Engineer: The target is the histidine phosphotransfer (Hpt) domain protein of a signal transduction histidine kinase from Pirellulaceae.

Target sequence: MDESQSPSHDWRAQLSGHAGDHKETLIAISDAFLEEVPMLIERIRKAAGSGDSRTLRTAAHTLKSCFRYVASDDDINAAAEVEKKADSPDQITQQQIDHLDQLAQKWCQRVGQLKAETAQSI

Starting antibody Fv, numbered sequentially along each chain: VH: EVQLVQSGAEVKKPGSSVKVSCKASGGTLSNFIISWVRQAPGQGLEWMGGITLYAEVINYAQKFQGRVTITADESTSTAYMELSSLRSEDTAVYYCARMANNWYNYPPSWGQGTLVTVSS VL: NFMLTQPHSVSESPGKTVTISCTRSSGSIGSSYIYWYQQRPGSAPTTVIYRNDKRPSGVPDRFSGSIDSSSNSASLTISGLKTEDEADYYCQSDLKYVPVYVFGGGTKLTVL

Predicted starting complex, target first:
Amino acid sequence: MDESQSPSHDWRAQLSGHAGDHKETLIAISDAFLEEVPMLIERIRKAAGSGDSRTLRTAAHTLKSCFRYVASDDDINAAAEVEKKADSPDQITQQQIDHLDQLAQKWCQRVGQLKAETAQSI
Amino acid sequence: EVQLVQSGAEVKKPGSSVKVSCKASGGTLSNFIISWVRQAPGQGLEWMGGITLYAEVINYAQKFQGRVTITADESTSTAYMELSSLRSEDTAVYYCARMANNWYNYPPSWGQGTLVTVSS
Amino acid sequence: NFMLTQPHSVSESPGKTVTISCTRSSGSIGSSYIYWYQQRPGSAPTTVIYRNDKRPSGVPDRFSGSIDSSSNSASLTISGLKTEDEADYYCQSDLKYVPVYVFGGGTKLTVL
């Protein structure tokens, strides 16, 4: 296939690569992702609303790390921007938090699907 | 308010295919989970599969795997369900529904239903 | 996946209270949300309860939902029963973050 234009993001290969192509490891990483990411979004939303800079920075940092398993640079950078602004939480807009929530929903659905497919092939 | 409007009733012969449409309004289709659910005469609701366009996730119930194809066209806000190799037991009302889950906090919405009759 | 089991039918007199059960076969009832749909003859289903116990706008407060972890079941309760409540009722759940759905077999409610 000719990739002379903007390449598509192969998130399945990215996640499988982190698991070393081991199915049991892929399921374990997926389980951790599905447990952590929804909780991190709620933590970010609450910490931004209350001005809790330490919690906000830590949660955004951890979310960024979770996204590195699967996501494109743009999605990773969305989490990084919230981390950078954690000491000035008034500068973090509701639109930024809603955008992270949308990204988390997308990635949780994708990771959940891949986990289900992988479990069925065992 | 989200509304789902489906294509009209169809009469089909055994062995043919049917493609039912579901047009969404009051929101952006790519952010919806659209499921297809059928109901044979006098029977209960049976989930067939669904699509989340934004996440590029499509799931099928195992019973329909290989016969059902679910697609969506974001530019027209329309989801489609195609069922192939039709049999008389496929006679049913086919619903589309905007479903929820742990992530989506809203009451599900249902289309009006599309009667598909399979007869020789 | 799991199954959701409902009684095939229930009946009760106007003004009384009825409860329709929805029992999950494997895994905890609390691991994902339960939804309840009403379907009158010839009509599409409509949502009467979402996320275990929440009512959509326009649904009377005599409809309520609950979860019981000890019996691994959900319940739809309709108080002050009216003749227009005569319908089929379905419970439904999912696989949490994966959009795969499971319906109960349905319960025909007769109001005598």

Analyst: The structures and binding effects here are all predictions, not measurements.

Engineer: How does a candidate with VH T52I and Y54D, both in CDR-H2, fare?

Analyst: It scores below the starting design, which remains the reference. Originally VH Thr52 hydrogen-bonds to target Gln109, and VH Tyr54 lies against target Lys106. Isoleucine lacks the hydroxyl and aspartate lacks the ring, but the candidate has no reliable pose, and neither substitution can be blamed alone.

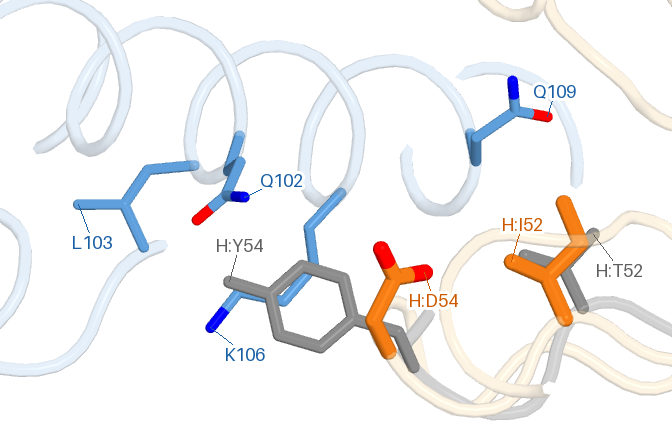
VH T52I and Y54D near target Lys106 and Gln109, with old side chains gray, new ones orange and target residues blue. In every panel, a dashed line is a polar contact in that particular model; the text counts only contacts that most of the models share.

Engineer: What about VH W103V, in CDR-H3?

Analyst: That scores below the reference. VH Trp103 spreads across target Pro38, Ala104, Gln105 and Cys108 and hydrogen-bonds to Asp101. Valine's side chain cannot make that bond and would cover less surface, though its placement is uncertain.

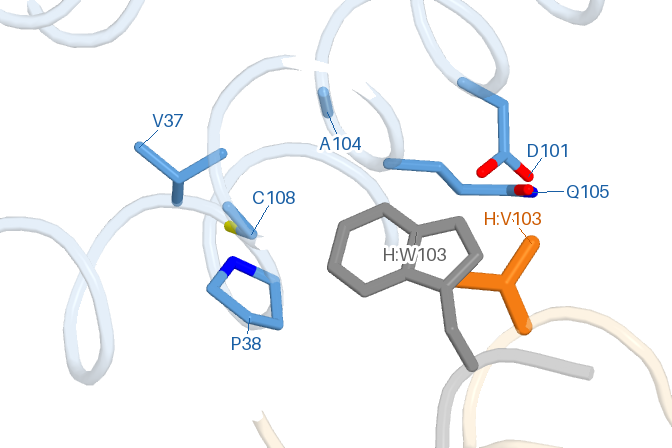
VH W103V laid onto the earlier pose, with target Pro38, Asp101 and Cys108.

Engineer: And VH Y54Q?

Analyst: Glutamine scores below tyrosine. A flexible amide may be a poor replacement for the ring resting on target Lys106, but the modelled complex is too uncertain to confirm that.

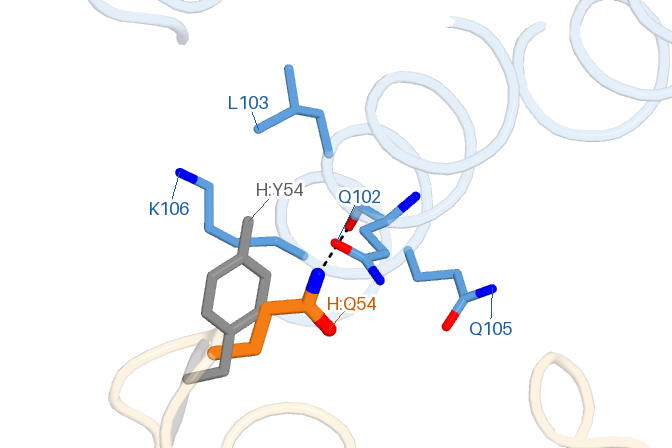
VH Y54Q beside target Gln102 and Lys106.

Engineer: What does VH W103Y do?

Analyst: It scores below the reference, with no dependable pose. Tyrosine is aromatic, but it is smaller than tryptophan and holds its hydrogen-bond donor elsewhere. A ring alone apparently does not reproduce the fit around target Pro38 and Asp101.

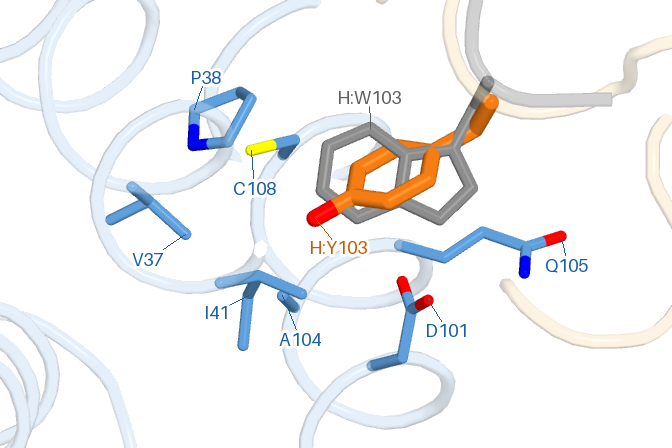
VH W103Y among target Pro38, Ile41, Asp101 and Gln105.

Engineer: How about VL V98W, in CDR-L3?

Analyst: The candidate scores below the reference. VL Val98 sits against target Gly112, where the absence of a side chain lets it approach the helix closely. Tryptophan may be too bulky there, although no trustworthy pose shows a clash.

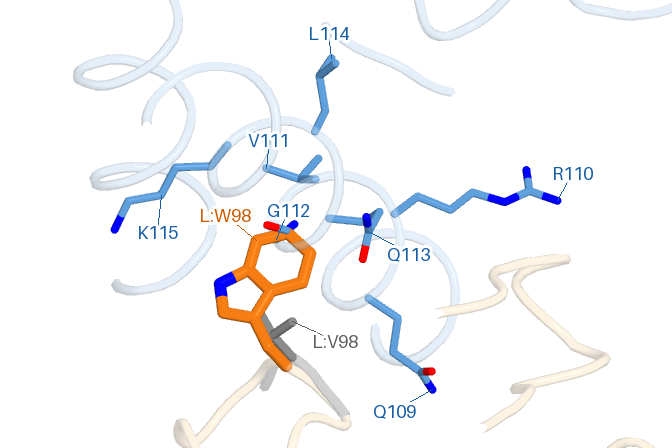
VL V98W laid onto the earlier pose, near target Gly112 and Gln113.

Engineer: Back in CDR-H2, what happens with VH A55Q?

Analyst: It also scores below the reference. VH Ala55 nestles against target Lys106 and Gln109 while its backbone hydrogen-bonds to Arg110. The new arrangement is unresolved, but a longer side chain could push that backbone away.

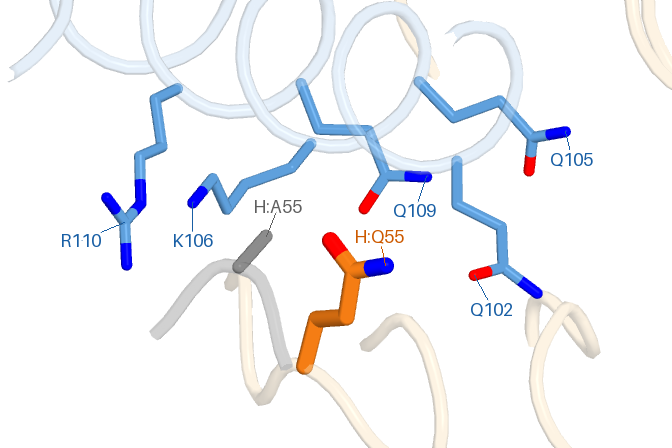
VH A55Q with target Lys106, Gln109 and Arg110.

Engineer: What about VH V57I in CDR-H2 together with VH N102W in CDR-H3?

Analyst: This pair scores above the reference and replaces it. Like valine, VH Ile57 contacts target Gln109, Arg110 and Gln113, and its extra carbon may fit their aliphatic portions better. VH position 102 makes no lasting target contact before or after. Meanwhile VL Tyr97 moves from target Pro38 to Leu34, and VH Ala55 loses contact with target Gln109. Neither substitution can be credited separately, and both carry forward.

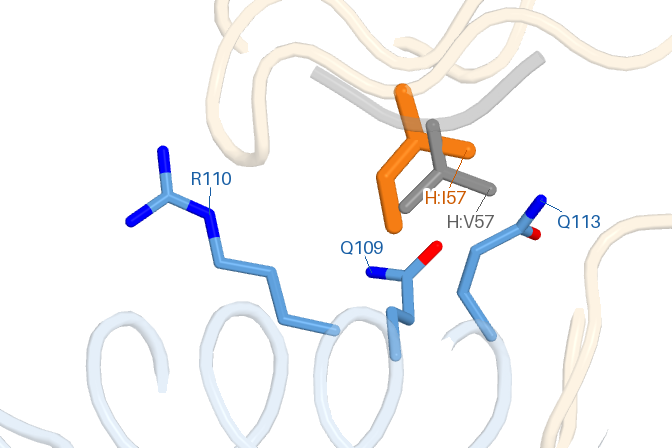
VH V57I against target Gln109, Arg110 and Gln113.

Engineer: How does VH N101Q, in CDR-H3, compare?

Analyst: It scores about level with the reference, so asparagine stays. Either amide only grazes target Gln109, and the added length seems to offer nothing.

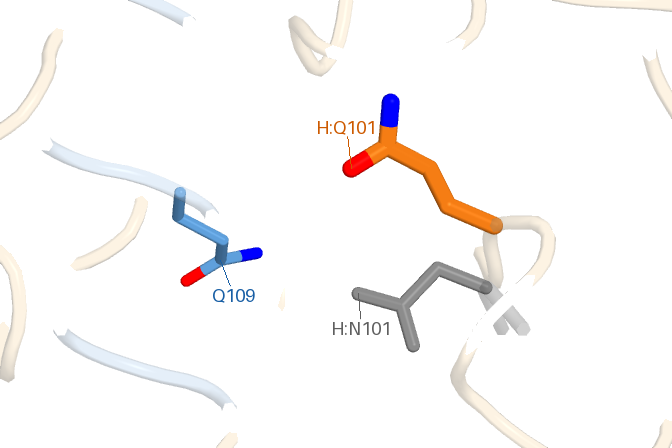
VH N101Q near target Gln109.

Engineer: And VH W103N?

Analyst: That scores roughly the same as the reference, which keeps tryptophan. Packing against target Pro38, Ala104, Gln105 and Cys108 gives way to faint contact with Gln105, Cys108 and Gln109. The contacts do not explain why this is tolerated when valine and tyrosine are not, though those belong to an earlier reference. Bulk here is evidently not always required.

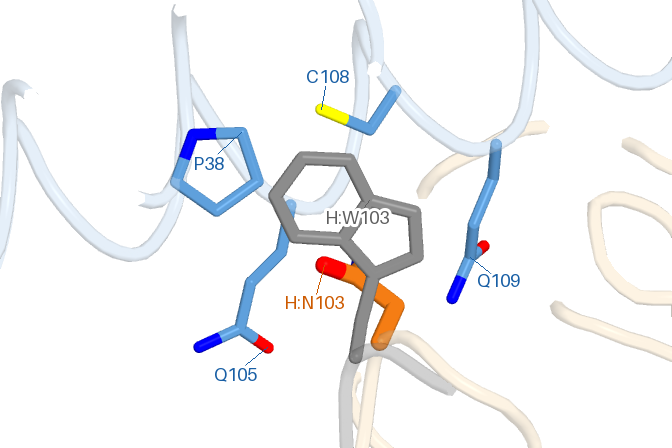
VH W103N with the old binder laid onto the new pose, near target Gln105, Cys108 and Gln109.

Engineer: What comes of VH A55G?

Analyst: Glycine scores far below alanine, and the binder cannot be placed reliably. In the reference, the VH Ala55 backbone hydrogen-bonds to target Arg110. Glycine retains those backbone atoms, so the cost may come from a looser loop or the missing methyl group.

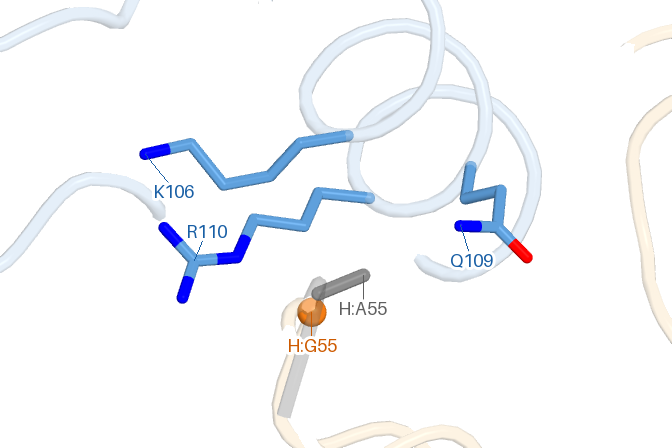
VH A55G beside target Lys106, Gln109 and Arg110.

Engineer: What about combining VH I57S with VL Y97W?

Analyst: The combination scores far below the reference. Serine removes most of the side chain lying along target Gln109, Arg110 and Gln113, while tryptophan enlarges the ring that meets target Leu34. Lost packing or crowding could be responsible, and there is no credible pose to help distinguish them.

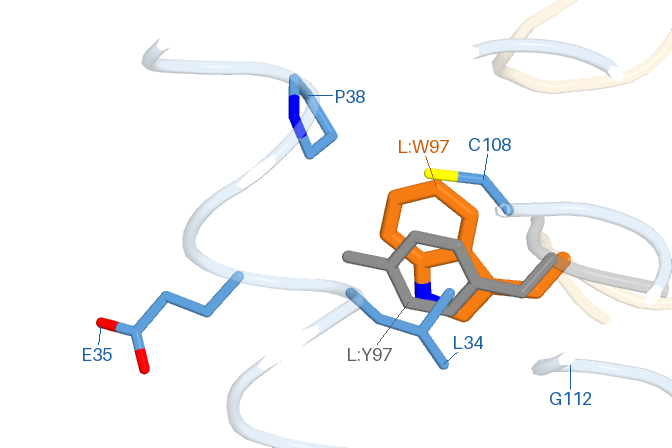
VL Y97W near target Leu34, Pro38 and Cys108.

Engineer: How does VH Y54N turn out?

Analyst: It scores above the reference and is carried forward. Tyrosine's packing against target Gln102 and Lys106 is replaced by a hydrogen bond between the VH Asn54 backbone and target Arg110. VH Asn101 also gains a hydrogen bond to target Gln109, while VL Val98 leaves target Gly112. Given the earlier glutamine result, polarity alone seems insufficient; the shorter asparagine may favor a better loop shape.

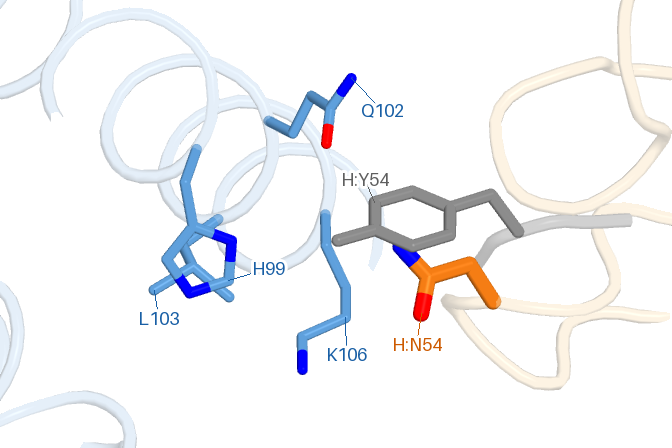
VH Y54N with target Gln102 and Lys106.

Engineer: And VH A55E?

Analyst: This scores far below the reference, without a settled pose. Glutamate might seem suited to the nearby target Lys106 and Arg110, but its size may disrupt the backbone hydrogen bond to Arg110. With glutamine and glycine also losing, the position appears to need a residue that is small without being too flexible.

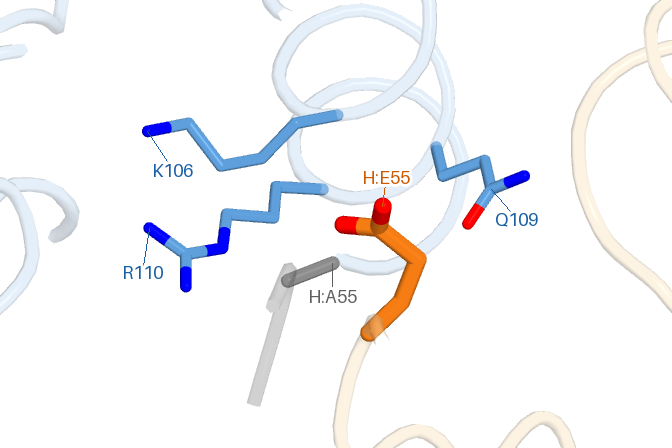
VH A55E near target Lys106, Gln109 and Arg110.

Engineer: What is the effect of VH N59S, in CDR-H2?

Analyst: Serine scores far below asparagine. VH Asn59 hydrogen-bonds to target Gln113, whereas serine, probably too short, holds no consistent contact. VH Ala55 regains target Gln109, but VH Ile57, Asn101 and Tyr104 lose interactions with target Arg110, Gln109 and Gln105, respectively. That spread suggests the asparagine helps position the wider interface.

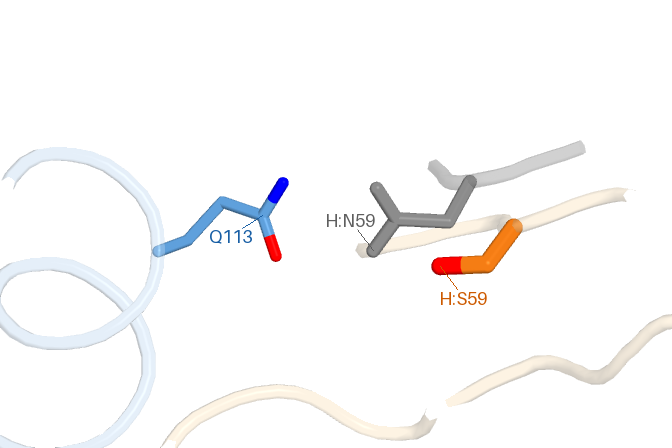
VH N59S beside target Gln113.

Engineer: How about VH T52E with VH E56D, both in CDR-H2?

Analyst: Together they score far below the reference, and the binding geometry is uncertain. In the reference, VH Thr52 just brushes target Gln109, and VH Glu56 forms a salt bridge with target Arg110. A long, charged residue may not fit at 52, or aspartate may fall short of the arginine; the pair cannot tell us which.

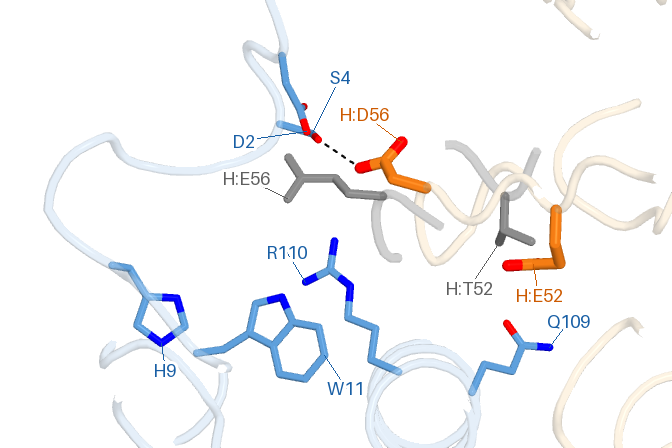
VH T52E and E56D with target residues including Gln109 and Arg110.

Engineer: What does VL Y97M give?

Analyst: A candidate that scores far below the reference. Methionine still touches target Leu34, so that contact does not explain the drop. However, VH Trp103 trades target Leu34 and Gln109 for Ala104 and Gln105, VH Trp102 meets target Pro38, and VH Asn101 loses its hydrogen bond to target Gln109. The rigid tyrosine ring may help organize CDR-H3.

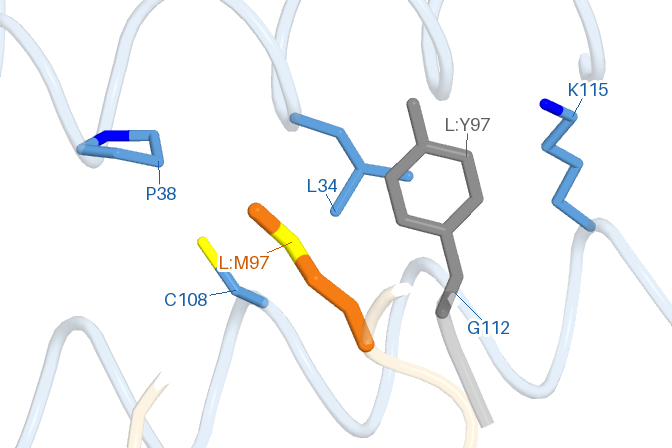
VL Y97M near target Leu34, Pro38 and Cys108.

Engineer: And VH T52S?

Analyst: It scores far above the reference and takes its place. Where threonine only skims target Gln109, VH Ser52 hydrogen-bonds to it, and the pose shifts. VH Asn54 now bonds to the backbone of target Gln102 and rests against Lys106, while VH Ala55 regains target Gln109. In exchange, VH Asn101 loses its bond to target Gln109, and VH Trp103 leaves target Leu34 and Gln109. Removing the methyl while keeping the hydroxyl plausibly lets CDR-H2 sit more snugly on the helix.

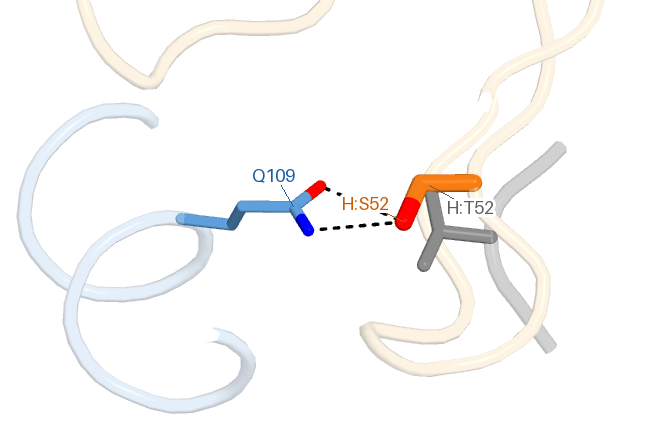
VH T52S beside target Gln109.

Engineer: Which design is best overall?

Analyst: The one carrying VH T52S, Y54N, V57I and N102W, with VL unchanged. It scores far above the start, and its interface is predicted with confidence.

Final sequence: VH: EVQLVQSGAEVKKPGSSVKVSCKASGGTLSNFIISWVRQAPGQGLEWMGGISLNAEIINYAQKFQGRVTITADESTSTAYMELSSLRSEDTAVYYCARMANWWYNYPPSWGQGTLVTVSS VL: NFMLTQPHSVSESPGKTVTISCTRSSGSIGSSYIYWYQQRPGSAPTTVIYRNDKRPSGVPDRFSGSIDSSSNSASLTISGLKTEDEADYYCQSDLKYVPVYVFGGGTKLTVL

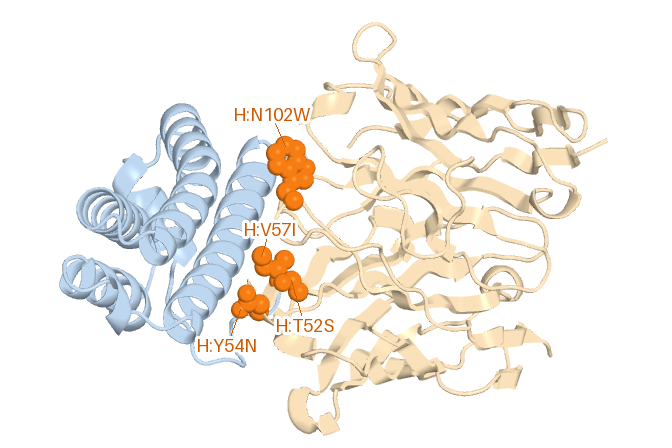
The whole final complex, with the target pale blue, the binder pale orange and side chains that differ from the start as orange spheres.

Engineer: What does this target want from a binder?

Analyst: The predictions favor a closely fitted CDR-H2 along the target's helical surface from Gln102 to Gln113. In VH, that means a small hydroxyl at 52 for target Gln109, a short amide at 54 for target Gln102 and Lys106, alanine at 55 with its backbone bonded to target Arg110, and asparagine at 59 for target Gln113. VH Glu56 adds a salt bridge and VH Ile57 adds aliphatic packing, though neither is varied alone.

Alongside that loop, the predictions favor VL Tyr97 against target Leu34 and Cys108, and the compact VL Val98 over target Gly112. VH Trp103 covers the patch around target Pro38, Ile41 and Cys108, although asparagine scores level with it in one setting. They disfavor glycine or long side chains at VH 55, glutamine at VH 54, serine at VH 59, valine or tyrosine at VH 103, methionine at VL 97 and tryptophan at VL 98.